# Mutating a minibinder against a CBM11 domain-containing protein

Our target was a CBM11 domain-containing protein from Bacteria division WOR-3.

Target sequence: MIATILILVSSLLWQEDFTEDASAMRQLYDYRIEIAHQDGGIRLFANPQFEGFASAWLYVDTNIFFNDDDVLEIRIRDNGNAVRIRYFFLKENCLEYYAGENIVFVGNEWQNVEIPLRHSTPFFGSEFPAALTPGKKPALYLFIENAVSGSFDVELDRISVTRRGTTKEGQ

Starting binder: MKKELEEKLKELKKALKAAQKQLKKLEKKKKKEQDPEERHDYEMMIAILRHQIKRLKKDIKEAEEEIKKA

A model of the two together, with the target as the first chain:
Amino acid sequence: MIATILILVSSLLWQEDFTEDASAMRQLYDYRIEIAHQDGGIRLFANPQFEGFASAWLYVDTNIFFNDDDVLEIRIRDNGNAVRIRYFFLKENCLEYYAGENIVFVGNEWQNVEIPLRHSTPFFGSEFPAALTPGKKPALYLFIENAVSGSFDVELDRISVTRRGTTKEGQ
Amino acid sequence: MKKELEEKLKELKKALKAAQKQLKKLEKKKKKEQDPEERHDYEMMIAILRHQIKRLKKDIKEAEEEIKKA
Repeated sequence: MIATILILVSSLLWQEDFTEDASAMRQLYDYRIEIAHQDGGIRLFANPQFEGFASAWLYVDTNIFFNDDDVLEIRIRDNGNAVRIRYFFLKENCLEYYAGENIVFVGNEWQNVEIPLRHSTPFFGSEFPAALTPGKKPALYLFIENAVSGSFDVELDRISVTRRGTTKEGQ
Repeated sequence: MKKELEEKLKELKKALKAAQKQLKKLEKKKKKEQDPEERHDYEMMIAILRHQIKRLKKDIKEAEEEIKKA
């Protein structure tokens, strides 16, 4: 009997689960977005300012570069409206980058948003500077925004990247 | 070796100069942009680039200190 075994391999490459002091997400700019750090998560909220859109601009060091086989996963809950998730991550060649956006209708339930890096749609094509930092450490940049005007109150308890494996044939 | 550190420093300074030039280019483009969504995209790119410049400056300072120790 000859059996062909199709194996799909998925492995966790990196995660931020907000349990270590040195791994906390950092805000890029001091836009009136408040970050409340809690065991196992963060809460992002704006002062009550109606009109317009609130945006949390965050980064985290990943120490690992990712590639086309990788999926960015964000576990998120919104106490209001749909959220827009934008991301940026420099590729290992330091000449190209992954970027894109995903609009999520989260509702008041925890959801795992999956963003395959192969679906990247970089901003403005390739106008971002090439070769920014030789020998550099990779960082993930996240921009989490309300997608419609309204309150901004968002919770995250995990950000991760998994590598979706290629099909392996067994004998 | 001190020679490897000096070469690293040279590359870091080259990268910093390129990043600062691009930052000026993006800021000019943002000033001209009238569409709020496009302006926001420029603001995000500028924020990323400013953060990377800050990291480059830190790396340069560290490389200069390592060279002094060697």

Every structure and outcome here was computed rather than measured in an assay.

## Step 1: Glu43Leu and His51Leu

With the starting design as the parent, our running best, Glu43Leu and His51Leu sharply lowered predicted affinity. Both sat on the binder's second helix. Glu43 had rested against the target's Trp57, while His51 lay against target Leu28, Tyr59 and Tyr141, hydrogen-bonding to the last. Leucine cannot make that bond, which may have mattered, but the variant had no reliable placement to inspect.

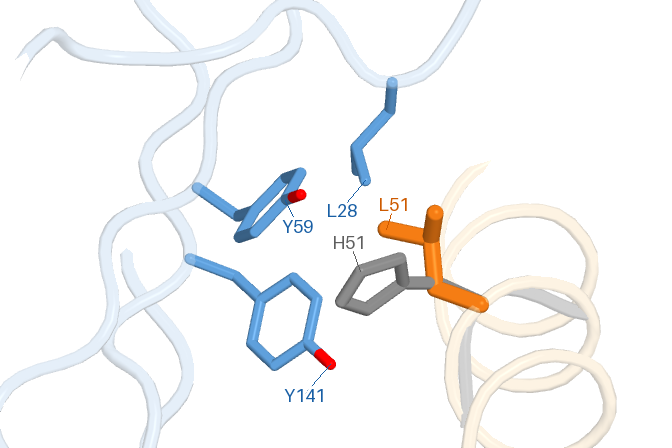
His51Leu laid onto the parent's pose near target Leu28, Tyr59 and Tyr141, with the old side chain gray, the new one orange and target residues blue. Each close-up shows one of several predicted models, with close polar atoms joined by dashes; the description keeps to bonds found in a majority of the models.

## Step 2: Ala47Ile and Gln52Arg

With Ala47Ile and Gln52Arg in place, the binder was predicted to bind worse. Position 47 kept the target's Trp57 but exchanged Tyr29 for Leu28 and Phe143, and position 52 moved from target Leu132 to Tyr141. The binder's His40 also lost target Trp57, so perhaps the larger side chains disturbed how the helix sat.

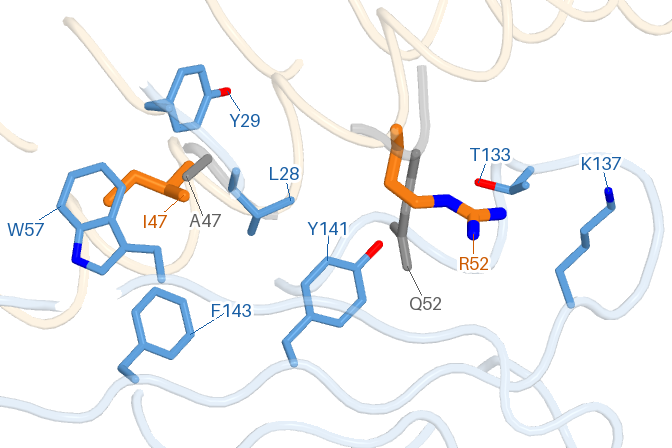
Gln52Arg and Ala47Ile, with target residues including Leu28, Trp57, Tyr141 and Phe143.

## Step 3: Glu38Lys and His51Asn

Glu38Lys with His51Asn roughly matched the parent in predicted binding. Glu38 had only grazed the target's Phe124, and lysine found no lasting partner. Asn51 kept histidine's neighbours and its hydrogen bond to target Tyr141, suggesting that a compact polar group could do this job without a ring. We kept the parent.

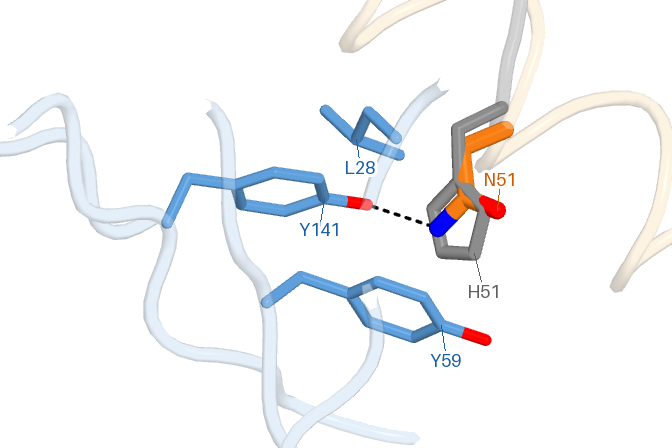
His51Asn beside target Leu28, Tyr59 and Tyr141.

## Step 4: Ala19Arg and Glu43Asp

The Ala19Arg, Glu43Asp variant probably bound less strongly, by prediction. On the first helix, Ala19 had brushed the target's Leu132, and arginine settled against Ala131. Asp43 still met target Trp57. The losses lay elsewhere: binder Asp41, Met44 and Leu49 left target Phe124, Phe123 and Pro129, respectively. We could not assign them to either mutation.

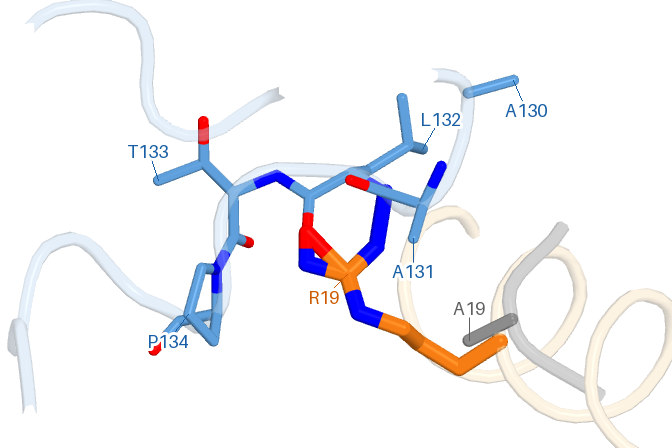
Ala19Arg beside the target stretch from Ala130 to Pro134.

## Step 5: Glu11Tyr and Ala47Gly

When we introduced Glu11Tyr and Ala47Gly, predicted binding held about steady. Glu11 had skimmed the target's Pro134, whereas tyrosine lay against Leu132. Glycine gave up most of alanine's contact with target Tyr29 and Trp57. A gain may have offset a loss, or neither mattered much. The parent stayed.

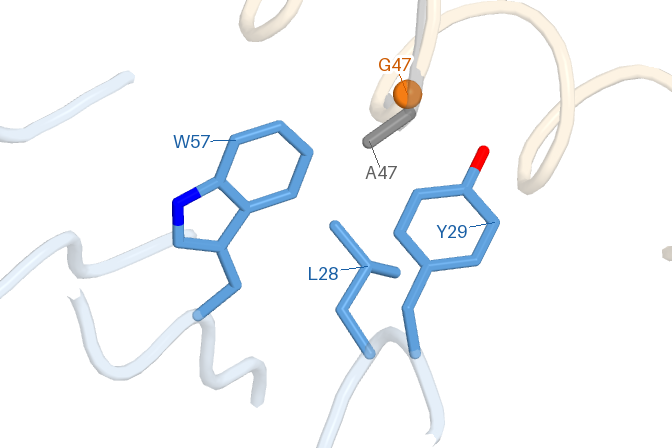
Ala47Gly beside target Leu28, Tyr29 and Trp57.

## Step 6: Tyr42Leu and Arg55Glu

Relative to the parent, Tyr42Leu and Arg55Glu lowered predicted affinity. Leucine lost tyrosine's contact with the target's Phe124. Arg55 had formed a salt bridge with target Asp61 and a hydrogen bond to the Lys137 backbone; glutamate paired with the Lys137 side chain instead. That new bridge apparently did not cover the pair's losses.

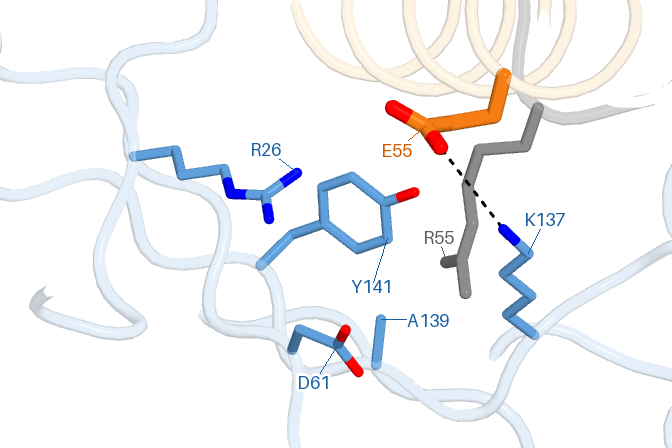
Arg55Glu, with target residues including Asp61 and Lys137.

## Step 7: Glu11Tyr and Arg55Met

Carrying Glu11Tyr and Arg55Met, the binder was expected to bind worse. Tyr11 now lay against the target's Ala131 and Pro134. Methionine touched target Lys136 but could replace neither of arginine's polar bonds. Since Glu11Tyr had been tolerated in step 5, albeit with another partner, the lost charge at 55 was the likelier cause.

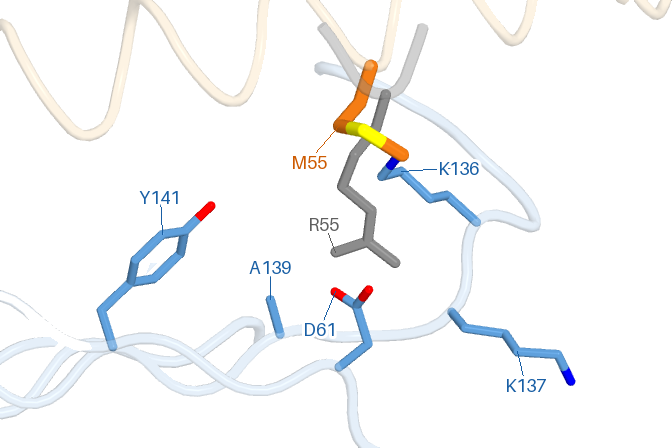
Arg55Met, with target residues including Asp61, Lys136 and Lys137.

## Step 8: Ala15Leu and Ile48Leu

Against Ala15Leu with Ile48Leu, the parent remained the better predicted binder. Ala15 had lightly touched the target's Ala131 to Pro134, and leucine made no stable contact. Leu48 kept isoleucine's aromatic partners, target Phe88, Phe128, Tyr141 and Phe143, although binder Tyr42 lost target Phe124. These contacts did not clearly explain the drop.

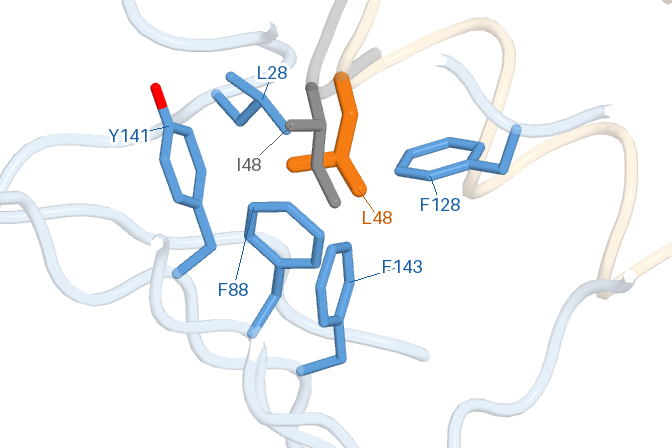
Ile48Leu, with target residues including Phe88, Phe128, Tyr141 and Phe143.

## Step 9: Glu37Lys and Ile48Gln

The Glu37Lys, Ile48Gln variant was predicted to bind far less strongly, and no dependable complex emerged. Glu37 had formed salt bridges with the target's Arg84 and Arg86, which lysine would be expected to repel. Glutamine at 48 would put a polar amide into the aromatic cluster. Either could have been enough.

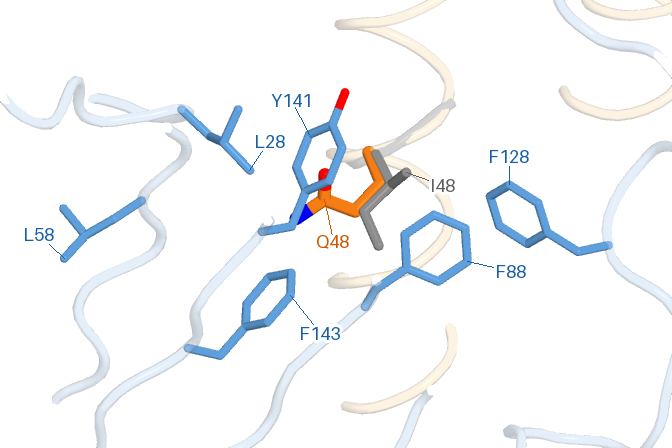
Ile48Gln laid onto the parent's pose, with target residues including Phe88, Phe128, Tyr141 and Phe143.

## Step 10: Met44Ile and His51Leu

Introducing Met44Ile and His51Leu gave much looser predicted binding, again without a trustworthy placement. Met44 had reached the target's Trp57, Arg86, Phe123 and Phe143, and isoleucine is shorter and branched. But His51Leu had now appeared in two collapses while asparagine was tolerated there, so suspicion fell on the missing hydrogen bond to target Tyr141.

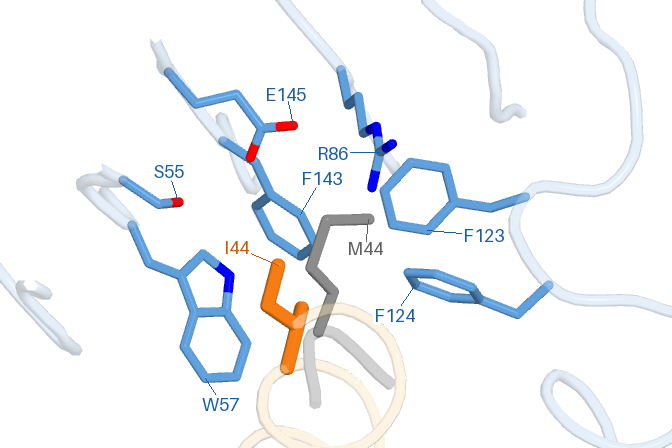
Met44Ile, with target residues including Trp57, Arg86, Phe123 and Phe143.

## Step 11: Tyr42Asp and Leu49Ala

With the parent as baseline, Tyr42Asp and Leu49Ala reduced predicted affinity. Tyr42 had covered the target's Phe124 and Leu49 its Pro129, and neither smaller replacement held a contact. Binder Asp41 also left target Phe124. The loss of nonpolar packing was a plausible explanation.

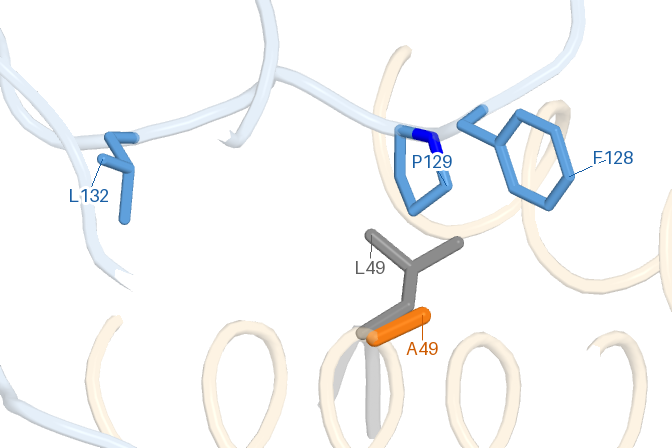
Leu49Ala beside target Phe128, Pro129 and Leu132.

## Step 12: Arg55Trp and Leu56Tyr

With Arg55Trp and Leu56Tyr in place, predicted binding was worse. Tryptophan leaned on the target's Lys137 but gave up the Asp61 salt bridge. Position 56 traded packing against target Leu132 and Thr133 for a hydrogen bond to the Leu132 backbone. Further along the helix, contacts with target Phe123 and Phe124 were lost, and new ones with Phe88, Tyr97 and Phe128 seemingly did not compensate.

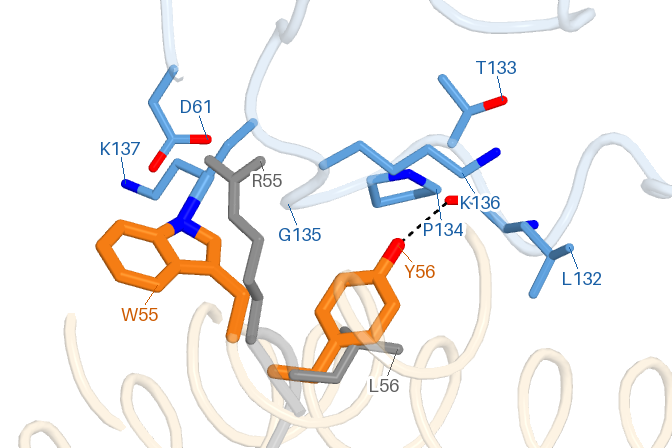
Arg55Trp and Leu56Tyr, with target Asp61 and the stretch from Leu132 to Lys137.

## Step 13: Glu43Asn and Met44Ile

Glu43Asn with Met44Ile outperformed the parent in predicted binding and became the new parent. The binder shifted on the target. Asn43 left the target's Trp57 to lie against Tyr29 and hydrogen-bond with it. Ile44 kept target Arg86 and Phe143, exchanging Trp57 and Phe123 for Phe88. Binder His40 also bonded to target Tyr29, and binder Glu37 reached target Phe53, while binder Tyr42 let go of target Phe124.

A neutral amide may have suited the Tyr29 loop better than the acids or leucine tried at 43, though neither mutation was tested alone. The result also suggested that Met44Ile had not by itself caused the collapse in step 10.

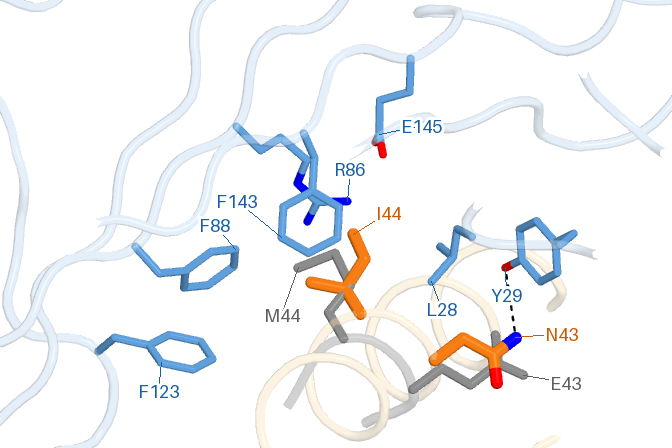
Met44Ile and Glu43Asn, with target residues including Tyr29, Arg86, Phe88 and Phe143.

## Step 14: Glu38Leu and Arg55Lys

The Glu38Leu, Arg55Lys variant was predicted to bind more strongly, and we carried both mutations forward. Position 38 had no stable target contact before or after. In the parent, Arg55 had hydrogen-bonded to the target's Tyr59 and paired with Asp61; lysine simply lay against Tyr59, and the binder shifted again. These contacts did not explain the gain. Lysine retained the positive charge, but evidently the salt bridge itself was dispensable.

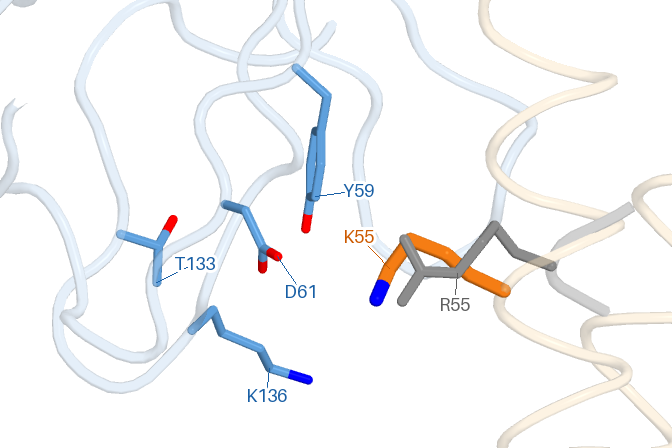
Arg55Lys, with target residues including Tyr59 and Asp61.

## Step 15: Met45Leu and Gln52Glu

When we introduced Met45Leu and Gln52Glu, predicted binding became far looser. Met45 had touched the target's Tyr97, Phe123 and Phe124, with a backbone hydrogen bond to Tyr97; leucine retained only Phe123. Glu52 still bonded to target Tyr141 but lost Leu90. The binder moved, and its His40 left target Tyr29. Shorter reach at 45, or a charge beside a nonpolar surface at 52, may have undone the parent's fit.

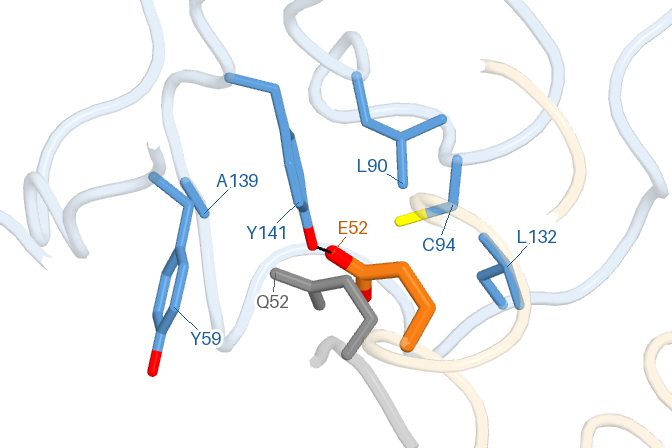
Gln52Glu, with target residues including Leu90 and Tyr141.

## Step 16: Ile48Val and Lys55Val

Compared with the parent, Ile48Val and Lys55Val greatly lowered predicted affinity. Val48 kept the target's Tyr141 and Phe143 and picked up Phe128, but lost Phe88, Leu90 and Tyr97. Val55 left target Tyr59 for Pro134, and binder Gln52 lost its hydrogen bond to target Tyr141. Valine was plausibly too short at either position, and it also removed the charge at 55.

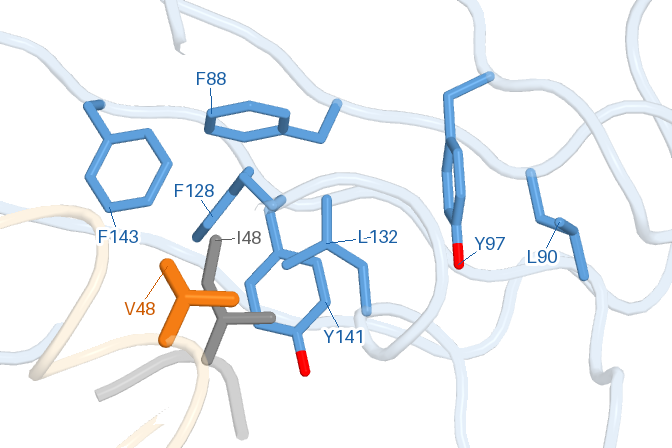
Ile48Val, with target residues including Phe88, Leu90, Tyr97, Tyr141 and Phe143.

## The resulting design

The best design came from step 14. It carried Glu38Leu, Glu43Asn, Met44Ile and Arg55Lys, and was predicted to bind far better than the start, with a confidently modelled interface.

Final binder: MKKELEEKLKELKKALKAAQKQLKKLEKKKKKEQDPELRHDYNIMIAILRHQIKKLKKDIKEAEEEIKKA

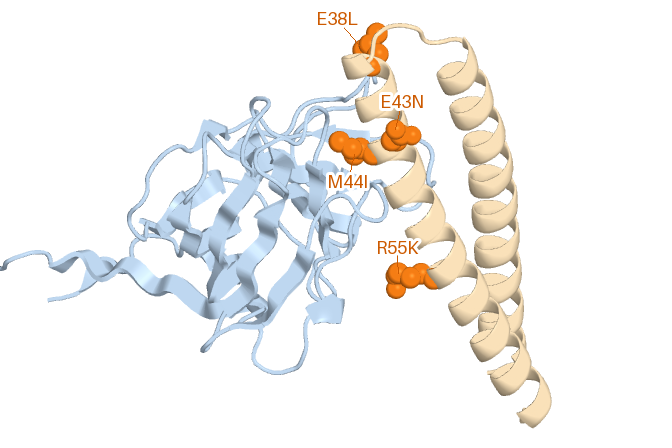
The whole final complex, with the target pale blue, the binder pale orange and side chains that differ from the start as orange spheres.

## What this target wants

Because mutations came in pairs, these preferences were inferences. The predictions favored a helix laying nonpolar side chains across the target's aromatic strands: Ile44 against target Phe88 and Phe143, and Ile48 against those and Leu90, Tyr97 and Tyr141. The binder's long Met45 reached target Tyr97, Phe123 and Phe124.

Around that core, they favored polar groups that could both pack and hydrogen-bond. Binder His40 and Asn43 engaged target Tyr29, while His51 and Gln52 engaged target Tyr141; asparagine also served at 51 in the starting pose. Binder Asp41 paired with target Arg86, and position 55 did best with a long, positively charged side chain, finally lysine against target Tyr59.

The predictions argued against leucine at 45 or 51, charge at 52, loss of the positive charge at 55, and lysine at 37 near the target's arginines. At 48 they favored keeping isoleucine, since every variant that replaced it, even with leucine, fared worse.